The target is a RelE/StbE family addiction module toxin from Coriobacteriia: MSVYELVFTRGAQSEYAALDGSVRNMVDKGLARLRVRPDEIGKQLSGPLASCRELKFRADGLRVIYRIRNGQVCIVDILAIGQRDRGKVFTDAQRRL

The starting binder is an antibody Fv: VH: QVQLVQSGAEVKKPGASVKVSCKASGYNFTDDVIHWVRQAPGQGLEWMGRINPSNGNTKYAPRLQDRVTMTRDTSTSTVYMELSSLRSEDTAVYYCARNLDVSDSYWGQGTTVTVSS VL: DVVMTQSPLSLPVTLGQPASISCKSSQSLLAASGFIHLNWFQQRPGQSPRRLIYWLSNRDSGVPDRFSGSGSGTDFTLKISRVEAEDVGVYYCMQSRELILTFGQGTRLEIK

Predicted structure:
Amino acid sequence: MSVYELVFTRGAQSEYAALDGSVRNMVDKGLARLRVRPDEIGKQLSGPLASCRELKFRADGLRVIYRIRNGQVCIVDILAIGQRDRGKVFTDAQRRL
Amino acid sequence: QVQLVQSGAEVKKPGASVKVSCKASGYNFTDDVIHWVRQAPGQGLEWMGRINPSNGNTKYAPRLQDRVTMTRDTSTSTVYMELSSLRSEDTAVYYCARNLDVSDSYWGQGTTVTVSS
Amino acid sequence: DVVMTQSPLSLPVTLGQPASISCKSSQSLLAASGFIHLNWFQQRPGQSPRRLIYWLSNRDSGVPDRFSGSGSGTDFTLKISRVEAEDVGVYYCMQSRELILTFGQGTRLEIK
């Protein structure tokens, strides 16, 4: 199995940097899983985000929106990190495609 | 272009408080965390804390937690750092910085705070 | 708190020669994501600090390629391949593995 490189968008870097400690640790564990099986652990999105997937975190509604690129180097683009609330994380991810 | 412009130098007596401002421009103010870092004369850098301008959430260095308060005003794109119960060892240059560990990093010009009796 | 220890604290260097600054952390800076949260800053005399490198080896925009960072979980190195006069200043490592950020004590680089 390939190990994927994670590549953050500028906006995702800011969102990651703003996480508190317990949330950051949870997100780090999710990112570790994306490096190994990004196509098996997230949910495919639809519509304008059909090229993207989401990784959900338990009851707080946090999402990581990402896109898999397979080539000579296997890459996961981390597009957005944020709460699902009112669709903002999906709007942000779409703007960053 | 991105700028962080800080308020001017302050001279304070022990036991007073100081409030330093940091006005951001050239980017979307709520996108990035603002940190405060101070440097006593001839000494190294000491991280004081951070504020997320989008929601006002803060994290402070444990040594300063009882005395430091960070706030923001989104209408003026300004963050504030207030340090209370000043002591002579609080004499330092105080810097605000946009991002320290990810993405583009920018620093203010620094604000000298002198605490003397 | 994570303790960051730099060596040497004073580093006289001849112009055009390489320089190397060591930084050690009291605990691993490797996150589960695979990123190593070690950053390097430069402070020229009379100026605000500026970041040179973030997350181990990523050079900031406008930082010359003679600066490079490397290391593993707790041991880190900043290298300058050919020291120039403008490189005079104090260099700090900083960990951002934890939310409470901590700096090394600084390394003063001077031209001898």
């Amino acid at each position: 199995m390939s190990v994927y490189e994670l590549v953050f968008t500028r906006g995702a870097q800011s969102e990651y940097a703003a996480l508190d400690g317990s949330v950051r640790n949870m997100v780090d564990k999710g990112l570790a899983r994306l490096r190994v099986r990004p196509d098996e652990i997230g949910k495919q999105l639809s519509g304008p985000l059909a090229s993207c997937r989401e990784l959900k975190f338990r009851a707080d509604g946090l999402r990581v929106i990402y896109r898999i690129r397979n080539g000579q180097v296997c890459i996961v683009d981390i597009l957005a990190i944020g709460q699902r609330d009112r669709g903002k994380v999906f709007t942000d991810a779409q703007r960053r495609l | 272009q991105v700028q962080l412009v800080q308020s001017g130098a302050e001279v304070k007596k022990p036991g007073a408080s100081v409030k330093v401002s940091c006005k951001a421009s050239g980017y979307n103010f709520t996108d990035d965390v603002i940190h405060w870092v101070r440097q006593a004369p001839g000494q190294g850098l000491e991280w004081m804390g951070r504020i997320n301008p989008s929601n006002g959430n803060t994290k402070y260095a444990p040594r300063l937690q009882d005395r430091v308060t960070m706030t923001r005003d989104t209408s003026t794109s300004t963050v504030y750092m207030e340090l209370s119960s000043l002591r002579s060892e609080d004499t330092a240059v105080y810097y605000c910085a946009r991002n320290l560990d990810v993405s583009d990093s920018y620093w203010g010009q620094g604000t000298t705070v002198t605490v003397s009796s | 708190d994570v303790v960051m220890t730099q060596s040497p604290l004073s580093l006289p260097v001849t112009l055009g020669q390489p320089a190397s600054i060591s930084c050690k952390s009291s605990q691993s800076l490797l996150a589960a994501s695979g990123f190593i949260h070690l950053n390097w800053f430069q402070q020229r005399p009379g100026q605000s600090p500026r970041r040179l490198i973030y997350w181990l080896s990523n050079r900031d925009s406008g930082v010359p390629d003679r600066f490079s960072g490397s290391g593993s979980g707790t041991d880190f190195t900043l290298k300058i391949s050919r020291v120039e006069a403008e490189d005079v200043g104090v260099y700090y490592c900083m960990q951002s593995r934890e939310l409470i950020l901590t700096f090394g004590q600084g390394t003063r680089l001077e031209i001898k």

The site is mostly helical, running from Arg10 through Ala18, across a loop at Leu19 and Asp20, and on from Gly21 to Arg35. Strand residues Leu6 and Phe8 and helical Lys88 complete it. Binder residues carry H: or L: for the heavy or light chain, and unprefixed residues belong to the target. Numbering is sequential along each chain.

Each variant is compared with the parent, the best design so far. All structures and effects described here are computed predictions, and none has been checked by experiment.

## Variant 1

What follows from glutamate in place of H:Asp32, glycine in place of L:Ser33 and valine in place of L:Leu99? The aspartate forms a salt bridge with Arg10 and a hydrogen bond with Ser14. The serine touches Leu31 and makes a backbone hydrogen bond to Arg35, while the leucine rests against Asp20 and Gly21.

Predicted affinity falls sharply, and no reliable pose emerges. A longer acid could misalign the polar contacts, and the smaller side chains could lose packing, but these effects cannot be separated.

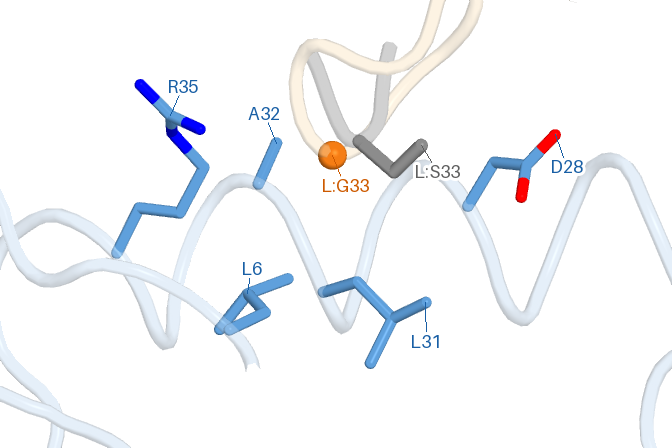
Glycine (orange) in place of L:Ser33 (gray) is overlaid on the parent's pose, with target residues including Leu31 and Arg35 in blue. In every panel, a dashed line is a polar contact in that particular model; only those that persist from model to model count as bonds in the text.

## Variant 2

H:Arg50 lies against Ala18 and hydrogen-bonds to the backbone of Ala17, Ala18 and Leu19. H:Ser103 makes a backbone hydrogen bond to Gln13, and L:Ser33 meets Leu31 and Arg35. What happens with phenylalanine in place of H:Arg50, asparagine in place of H:Ser103 and methionine in place of L:Ser33?

The combination is predicted to diminish binding greatly, and the binder cannot be placed with confidence. Phenylalanine cannot supply arginine's hydrogen bonds, though any of the mutations may contribute.

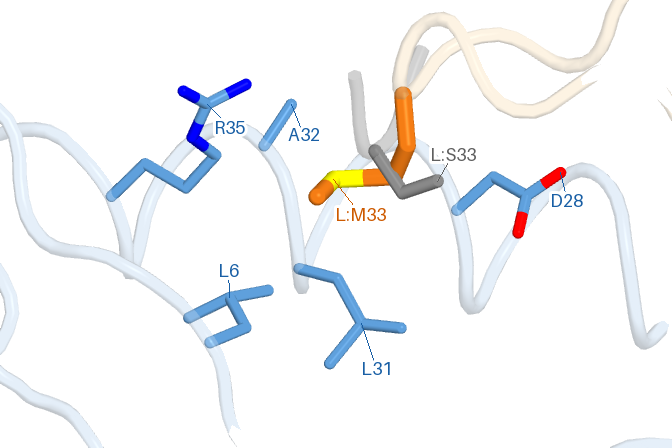
Methionine in place of L:Ser33 is shown with Leu6, Asp28, Leu31, Ala32 and Arg35.

## Variant 3

How does tyrosine in place of H:Arg50 fare alone, where the arginine bonds to the backbone from Ala17 to Leu19?

Predicted binding is greatly reduced, leaving no dependable pose. Arginine can donate hydrogen bonds to several carbonyls at the end of a helix, an arrangement that a lone hydroxyl probably cannot reproduce.

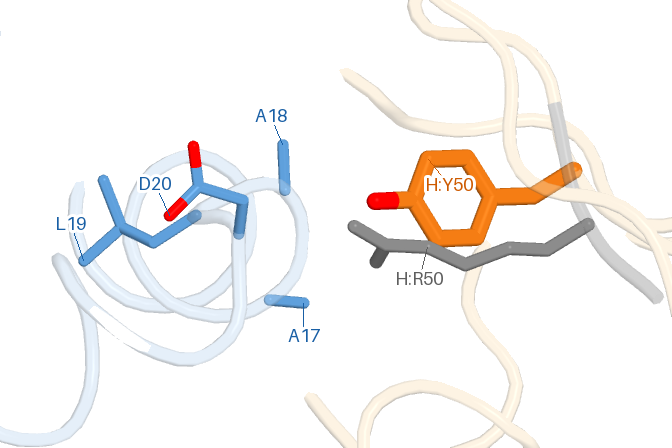
Tyrosine in place of H:Arg50 appears with Ala17 through Asp20.

## Variant 4

What about phenylalanine in place of H:Arg50 by itself, facing that same backbone?

Again predicted affinity falls steeply, and the pose is uncertain. This mutation alone thus suffices for a loss like that of variant 2. Whatever packing a ring offers Ala18 apparently cannot repay the missing hydrogen bonds.

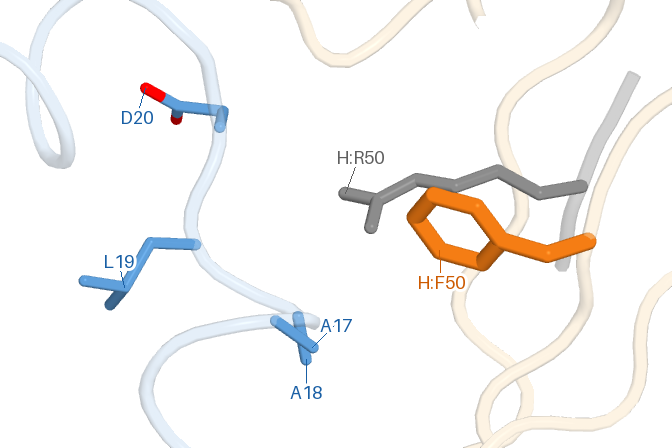
Phenylalanine in place of H:Arg50 is drawn with Ala17 through Asp20.

## Variant 5

What is the effect of isoleucine in place of H:Arg50, aspartate in place of L:Ser33 and alanine in place of L:Tyr54? The arginine holds the helix end, the serine meets Leu31 and Arg35, and the framework tyrosine grazes Gln13.

The set is predicted to be very harmful and yields no trustworthy pose. Isoleucine's side chain donates no hydrogen bonds, and the new aspartate might also be repelled by Asp28.

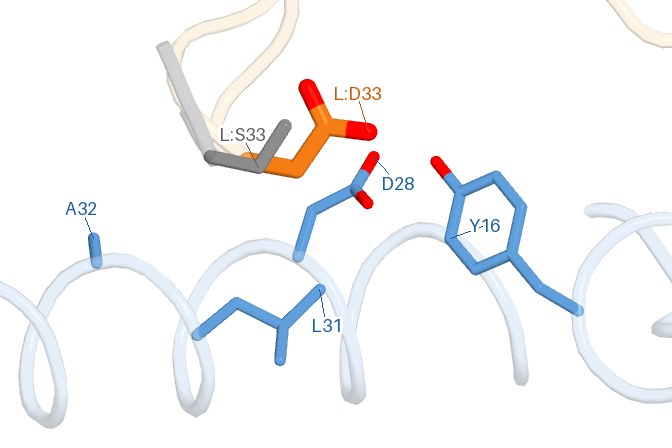
Aspartate in place of L:Ser33 is overlaid on the parent's pose with Tyr16, Asp28, Leu31 and Ala32.

## Variant 6

H:Asp32 pairs with Arg10 and Ser14, L:Ala32 sits against Asp28, and L:Tyr54 brushes Gln13. What comes of tryptophan in place of H:Asp32, serine in place of L:Ala32 and methionine in place of L:Tyr54?

Predicted binding is much reduced, with no clear placement of the binder. Tryptophan may be too bulky for the space beside Ser14, but the light-chain mutations could share the blame.

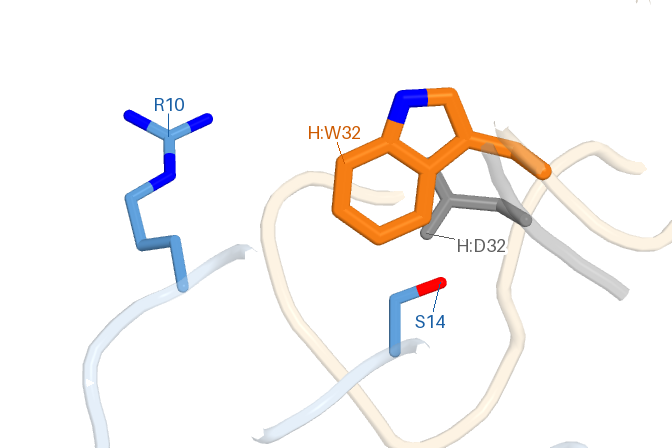
Tryptophan in place of H:Asp32 is shown with Arg10 and Ser14.

## Variant 7

How does the parent respond to asparagine in place of H:Asp31, tyrosine in place of H:Arg50 and methionine in place of L:Trp55? The aspartate just reaches Ser14, the arginine bonds to the helix end, and the tryptophan lies against Tyr16.

Predicted affinity falls, and the pose shifts. H:Asn31 has no lasting contact, H:Tyr50 only grazes Ser22, and L:Met55 meets Tyr16 and Ala17. H:Asp101 gains a salt bridge with Arg24, but H:Asp32 loses Ser14 and H:Val33 gives up Ala18 to H:Val102. The rearrangement seems unable to make up for the arginine.

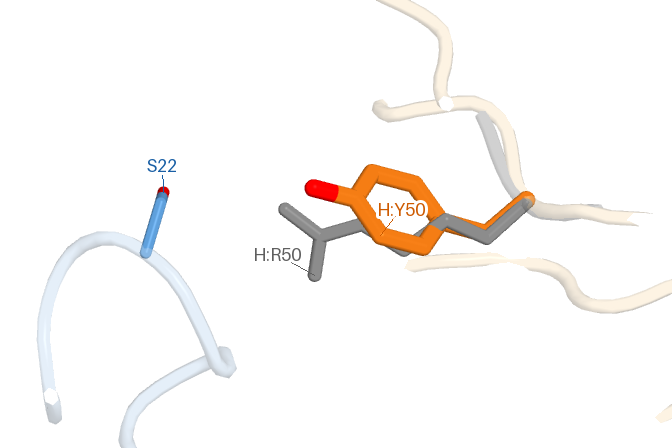
Tyrosine in place of H:Arg50 is shown with Ser22, with the parent overlaid on the new pose.

## Variant 8

L:Phe35, in the first light-chain binding loop, leans on Leu6 and Phe8. What does isoleucine in place of L:Phe35 do?

Predicted affinity rises, and this variant becomes the parent. L:Ile35 keeps Phe8 but no longer packs against Leu6. A smaller, branched hydrophobic side chain may fit the strand more comfortably, although the contacts alone do not explain the gain.

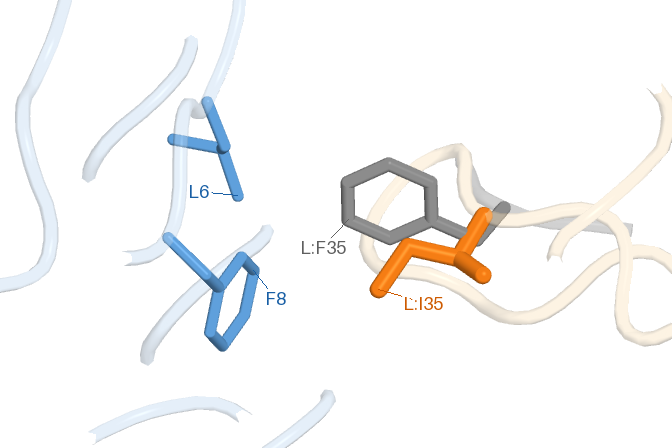
Isoleucine in place of L:Phe35 appears with Leu6 and Phe8.

## Variant 9

What about phenylalanine in place of L:Leu101, a residue of the third light-chain loop with no steady target contact?

The mutation is predicted to be helpful and is carried forward. The phenylalanine makes no steady contact either, so any benefit is presumably indirect, perhaps through firmer packing beneath the binding loops.

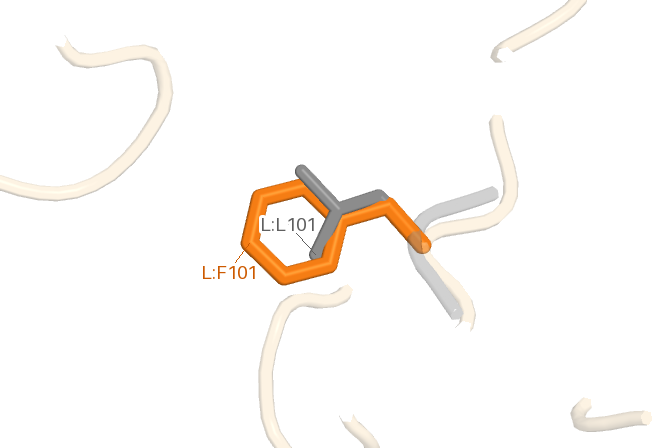
Phenylalanine in place of L:Leu101 has no target residue near enough to draw.

## Variant 10

What results from glutamate in place of H:Ser103, glutamine in place of L:Ser33 and tyrosine in place of L:Leu99? In this parent, H:Ser103 has its backbone bond to Gln13, L:Ser33 touches Leu31, and L:Leu99 covers Asp20 and Gly21.

Predicted affinity drops a long way, and no convincing pose remains. Every side chain grows, so crowding is plausible, though its location is unknown.

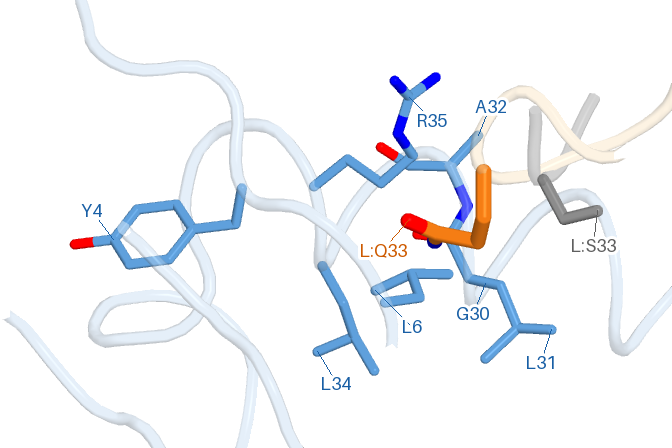
Glutamine in place of L:Ser33 is overlaid on the parent's pose with residues including Leu6, Leu31 and Arg35.

## Variant 11

Here H:Asp32 hydrogen-bonds to Ser14, H:Ser54 has no stable contact, and H:Ser103 bonds to Gln13. What happens with tyrosine in place of H:Asp32, lysine in place of H:Ser54 and alanine in place of H:Ser103?

Together they are predicted to boost binding, and all three enter the parent. H:Tyr32 rests against Ser14, which gains a hydrogen bond from H:Asn99. H:Ala103 keeps the backbone bond to Gln13 and adds packing against Arg10. These gains may outweigh two apparent costs: H:Lys54 sits near the similarly charged Lys88, and L:Trp55 loses its packing with Tyr16. No single mutation can be credited.

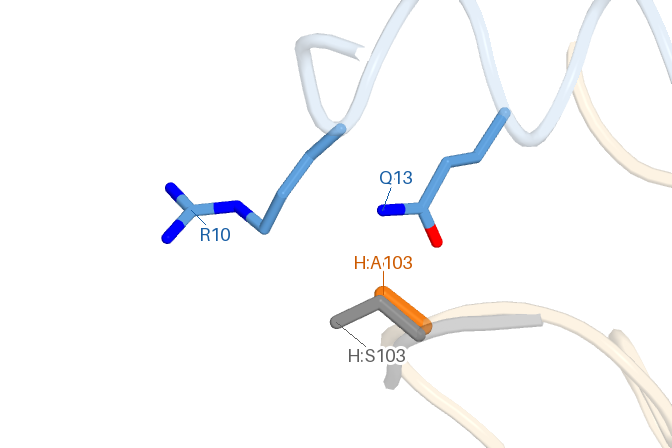
Alanine in place of H:Ser103 is drawn with Arg10 and Gln13.

## Variant 12

What if aspartate returns in place of H:Tyr32 and serine in place of H:Lys54, along with asparagine in place of L:Leu99? The tyrosine touches Ser14, the lysine lies near Lys88, and the leucine covers Asp20 and Gly21.

Predicted binding is reduced. H:Asp32 regains its bonds to Arg10 and Ser14, and H:Ser54 makes no steady contact. Light-chain packing with Tyr16 returns, but H:Asn99 loses Ser14 and H:Arg98 lies near the positive Arg10. L:Asn99 only skims Leu19, Asp20, Gly21 and Arg24. The cost could come from lost leucine packing, the reversions, or both.

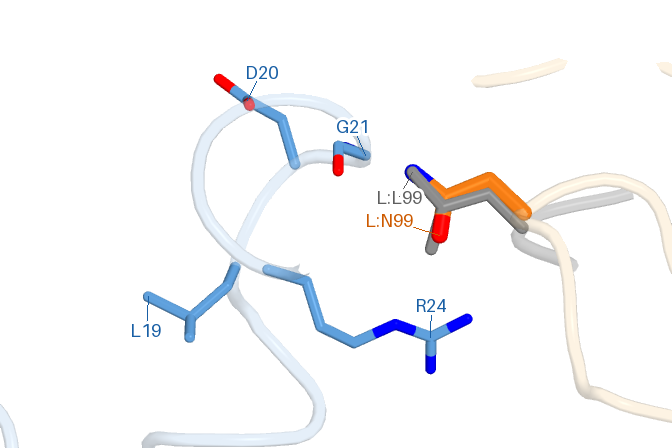
Asparagine in place of L:Leu99 appears with Leu19, Asp20, Gly21 and Arg24.

## Variant 13

H:Asn99 bonds to Ser14, H:Asp104 lies against Arg10 in a salt bridge, and L:Leu99 covers Asp20 and Gly21. How do leucine in place of H:Asn99, arginine in place of H:Asp104 and glutamine in place of L:Leu99 fare?

They are predicted to diminish binding severely, and the pose is unresolved. Reversing the charge beside Arg10 is a likely cause, but removing a hydrogen-bonding group and a hydrophobic contact could also matter.

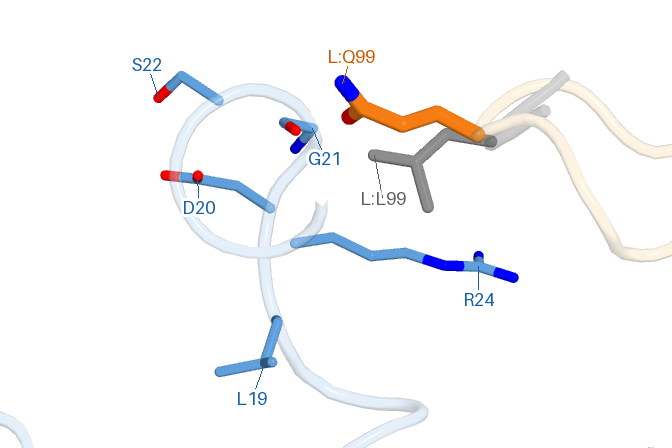
Glutamine in place of L:Leu99 is overlaid on the parent's pose with residues including Asp20 and Gly21.

## Variant 14

What follows from tyrosine in place of H:Arg50, phenylalanine in place of L:Tyr54 and alanine in place of L:Ser96? The arginine bonds to the helix end, L:Tyr54 grazes Gln13, and the serine makes a backbone hydrogen bond to Arg24.

Predicted affinity falls sharply. Both light-chain positions keep their contacts, whereas H:Tyr50 merely brushes Leu19. H:Asn99 loses Ser14 and H:Ala103 loses Arg10, although H:Asp31 gains a bond to Ser14 and the light chain gains packing with Tyr16. Given variant 3, losing the arginine is the likeliest explanation.

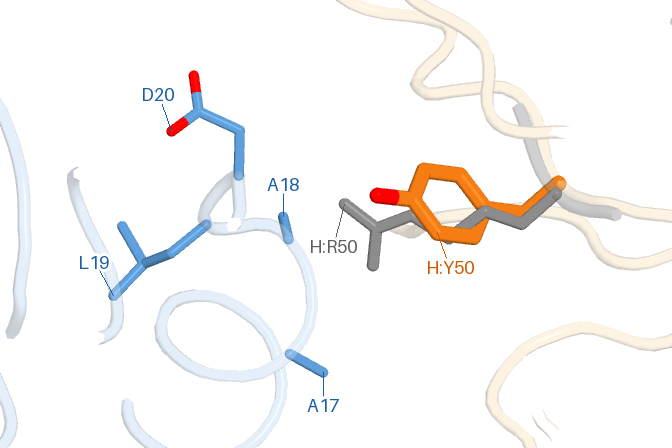
Tyrosine in place of H:Arg50 is shown with Ala17 through Asp20.

## Variant 15

H:Val33 sits against Ala18 and L:Ile35 against Phe8, while L:Leu56 has no lasting target contact. What comes of alanine in place of H:Val33, phenylalanine in place of L:Ile35 and glycine in place of L:Leu56?

The trio is predicted to be very harmful, with no reliable pose. It undoes the helpful mutation of variant 8, while alanine may cover Ala18 less well and glycine may loosen the second light-chain loop.

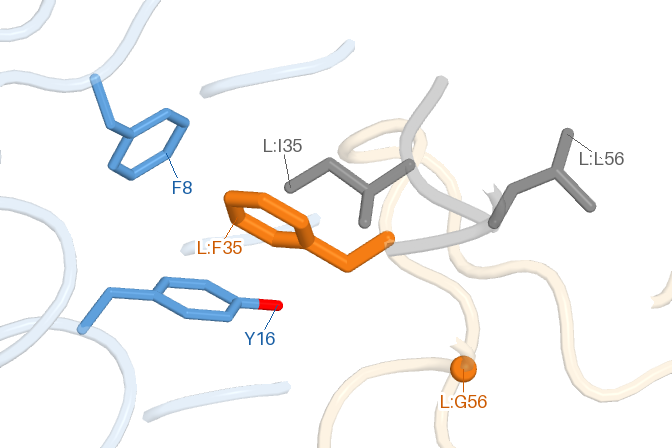
Phenylalanine in place of L:Ile35 and glycine in place of L:Leu56 appear with Phe8 and Tyr16.

## Variant 16

What does alanine in place of L:Trp55 do, now that the tryptophan lies against Phe8 and Gln13?

Predicted binding is greatly reduced, and the binder has no well-defined placement. A methyl group probably cannot fill the space that the broad indole ring occupies against these residues.

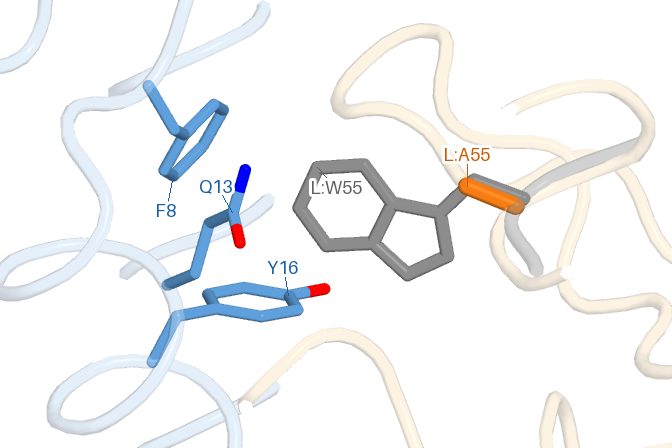
Alanine in place of L:Trp55 is drawn with Phe8, Gln13 and Tyr16.

## Variant 17

How does methionine in place of H:Ile34 fare, at a position in the first heavy-chain loop without steady target contact?

Predicted binding is essentially unchanged, and the parent is kept. Methionine also makes no steady contact, and one hydrophobic side chain seems to serve about as well as the other.

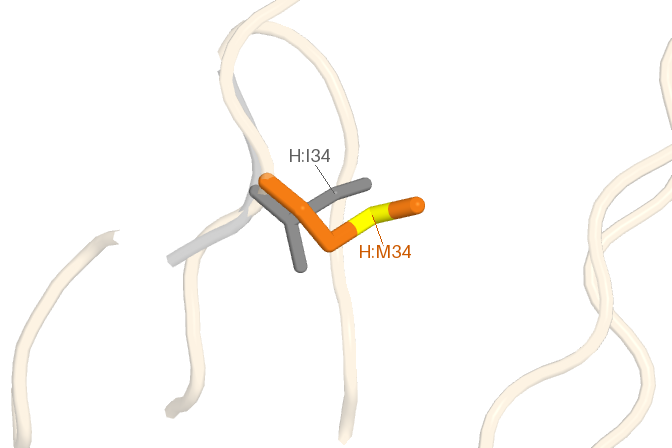
Methionine in place of H:Ile34 has no target residue near enough to draw.

## What the target wants

The best design is variant 11, with H:Tyr32, H:Lys54, H:Ala103, L:Ile35 and L:Phe101, and its predicted binding is greatly improved over the start: VH: QVQLVQSGAEVKKPGASVKVSCKASGYNFTDYVIHWVRQAPGQGLEWMGRINPKNGNTKYAPRLQDRVTMTRDTSTSTVYMELSSLRSEDTAVYYCARNLDVADSYWGQGTTVTVSS VL: DVVMTQSPLSLPVTLGQPASISCKSSQSLLAASGIIHLNWFQQRPGQSPRRLIYWLSNRDSGVPDRFSGSGSGTDFTLKISRVEAEDVGVYYCMQSRELIFTFGQGTRLEIK

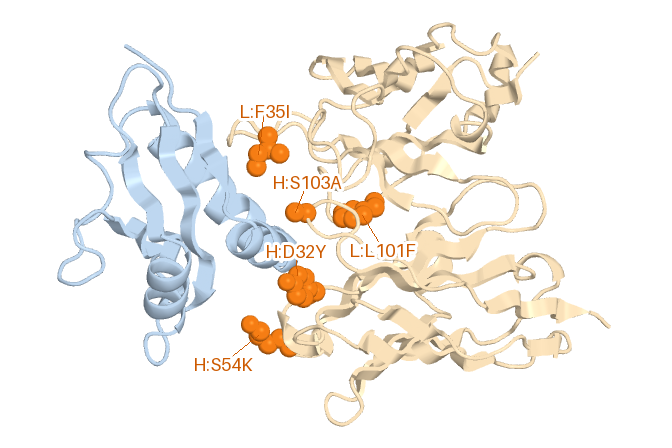
The final complex shows the target in pale blue, the binder in pale orange and the mutated side chains as orange spheres.

The predictions most clearly favor keeping H:Arg50 to donate hydrogen bonds to the backbone from Ala17 to Leu19, and the large ring of L:Trp55 against Phe8 and Gln13. They also favor the compact, hydrophobic L:Ile35 beside Phe8, and L:Phe101 away from direct contact.

Evidence from combined mutations is less certain. It supports acidic H:Asp104 and small H:Ala103 at Arg10, H:Tyr32 and polar H:Asn99 at Ser14, small L:Ser33 at Leu31, and hydrophobic packing from H:Val33 on Ala18 and L:Leu99 on Asp20 and Gly21. H:Lys54 has no demonstrated benefit of its own.

The predictions argue against aromatic replacements for H:Arg50 and against trimming L:Trp55 to alanine. More tentatively, they discourage reversing the charge of H:Asp104, enlarging L:Ser33 or H:Ala103, and making L:Leu99 polar.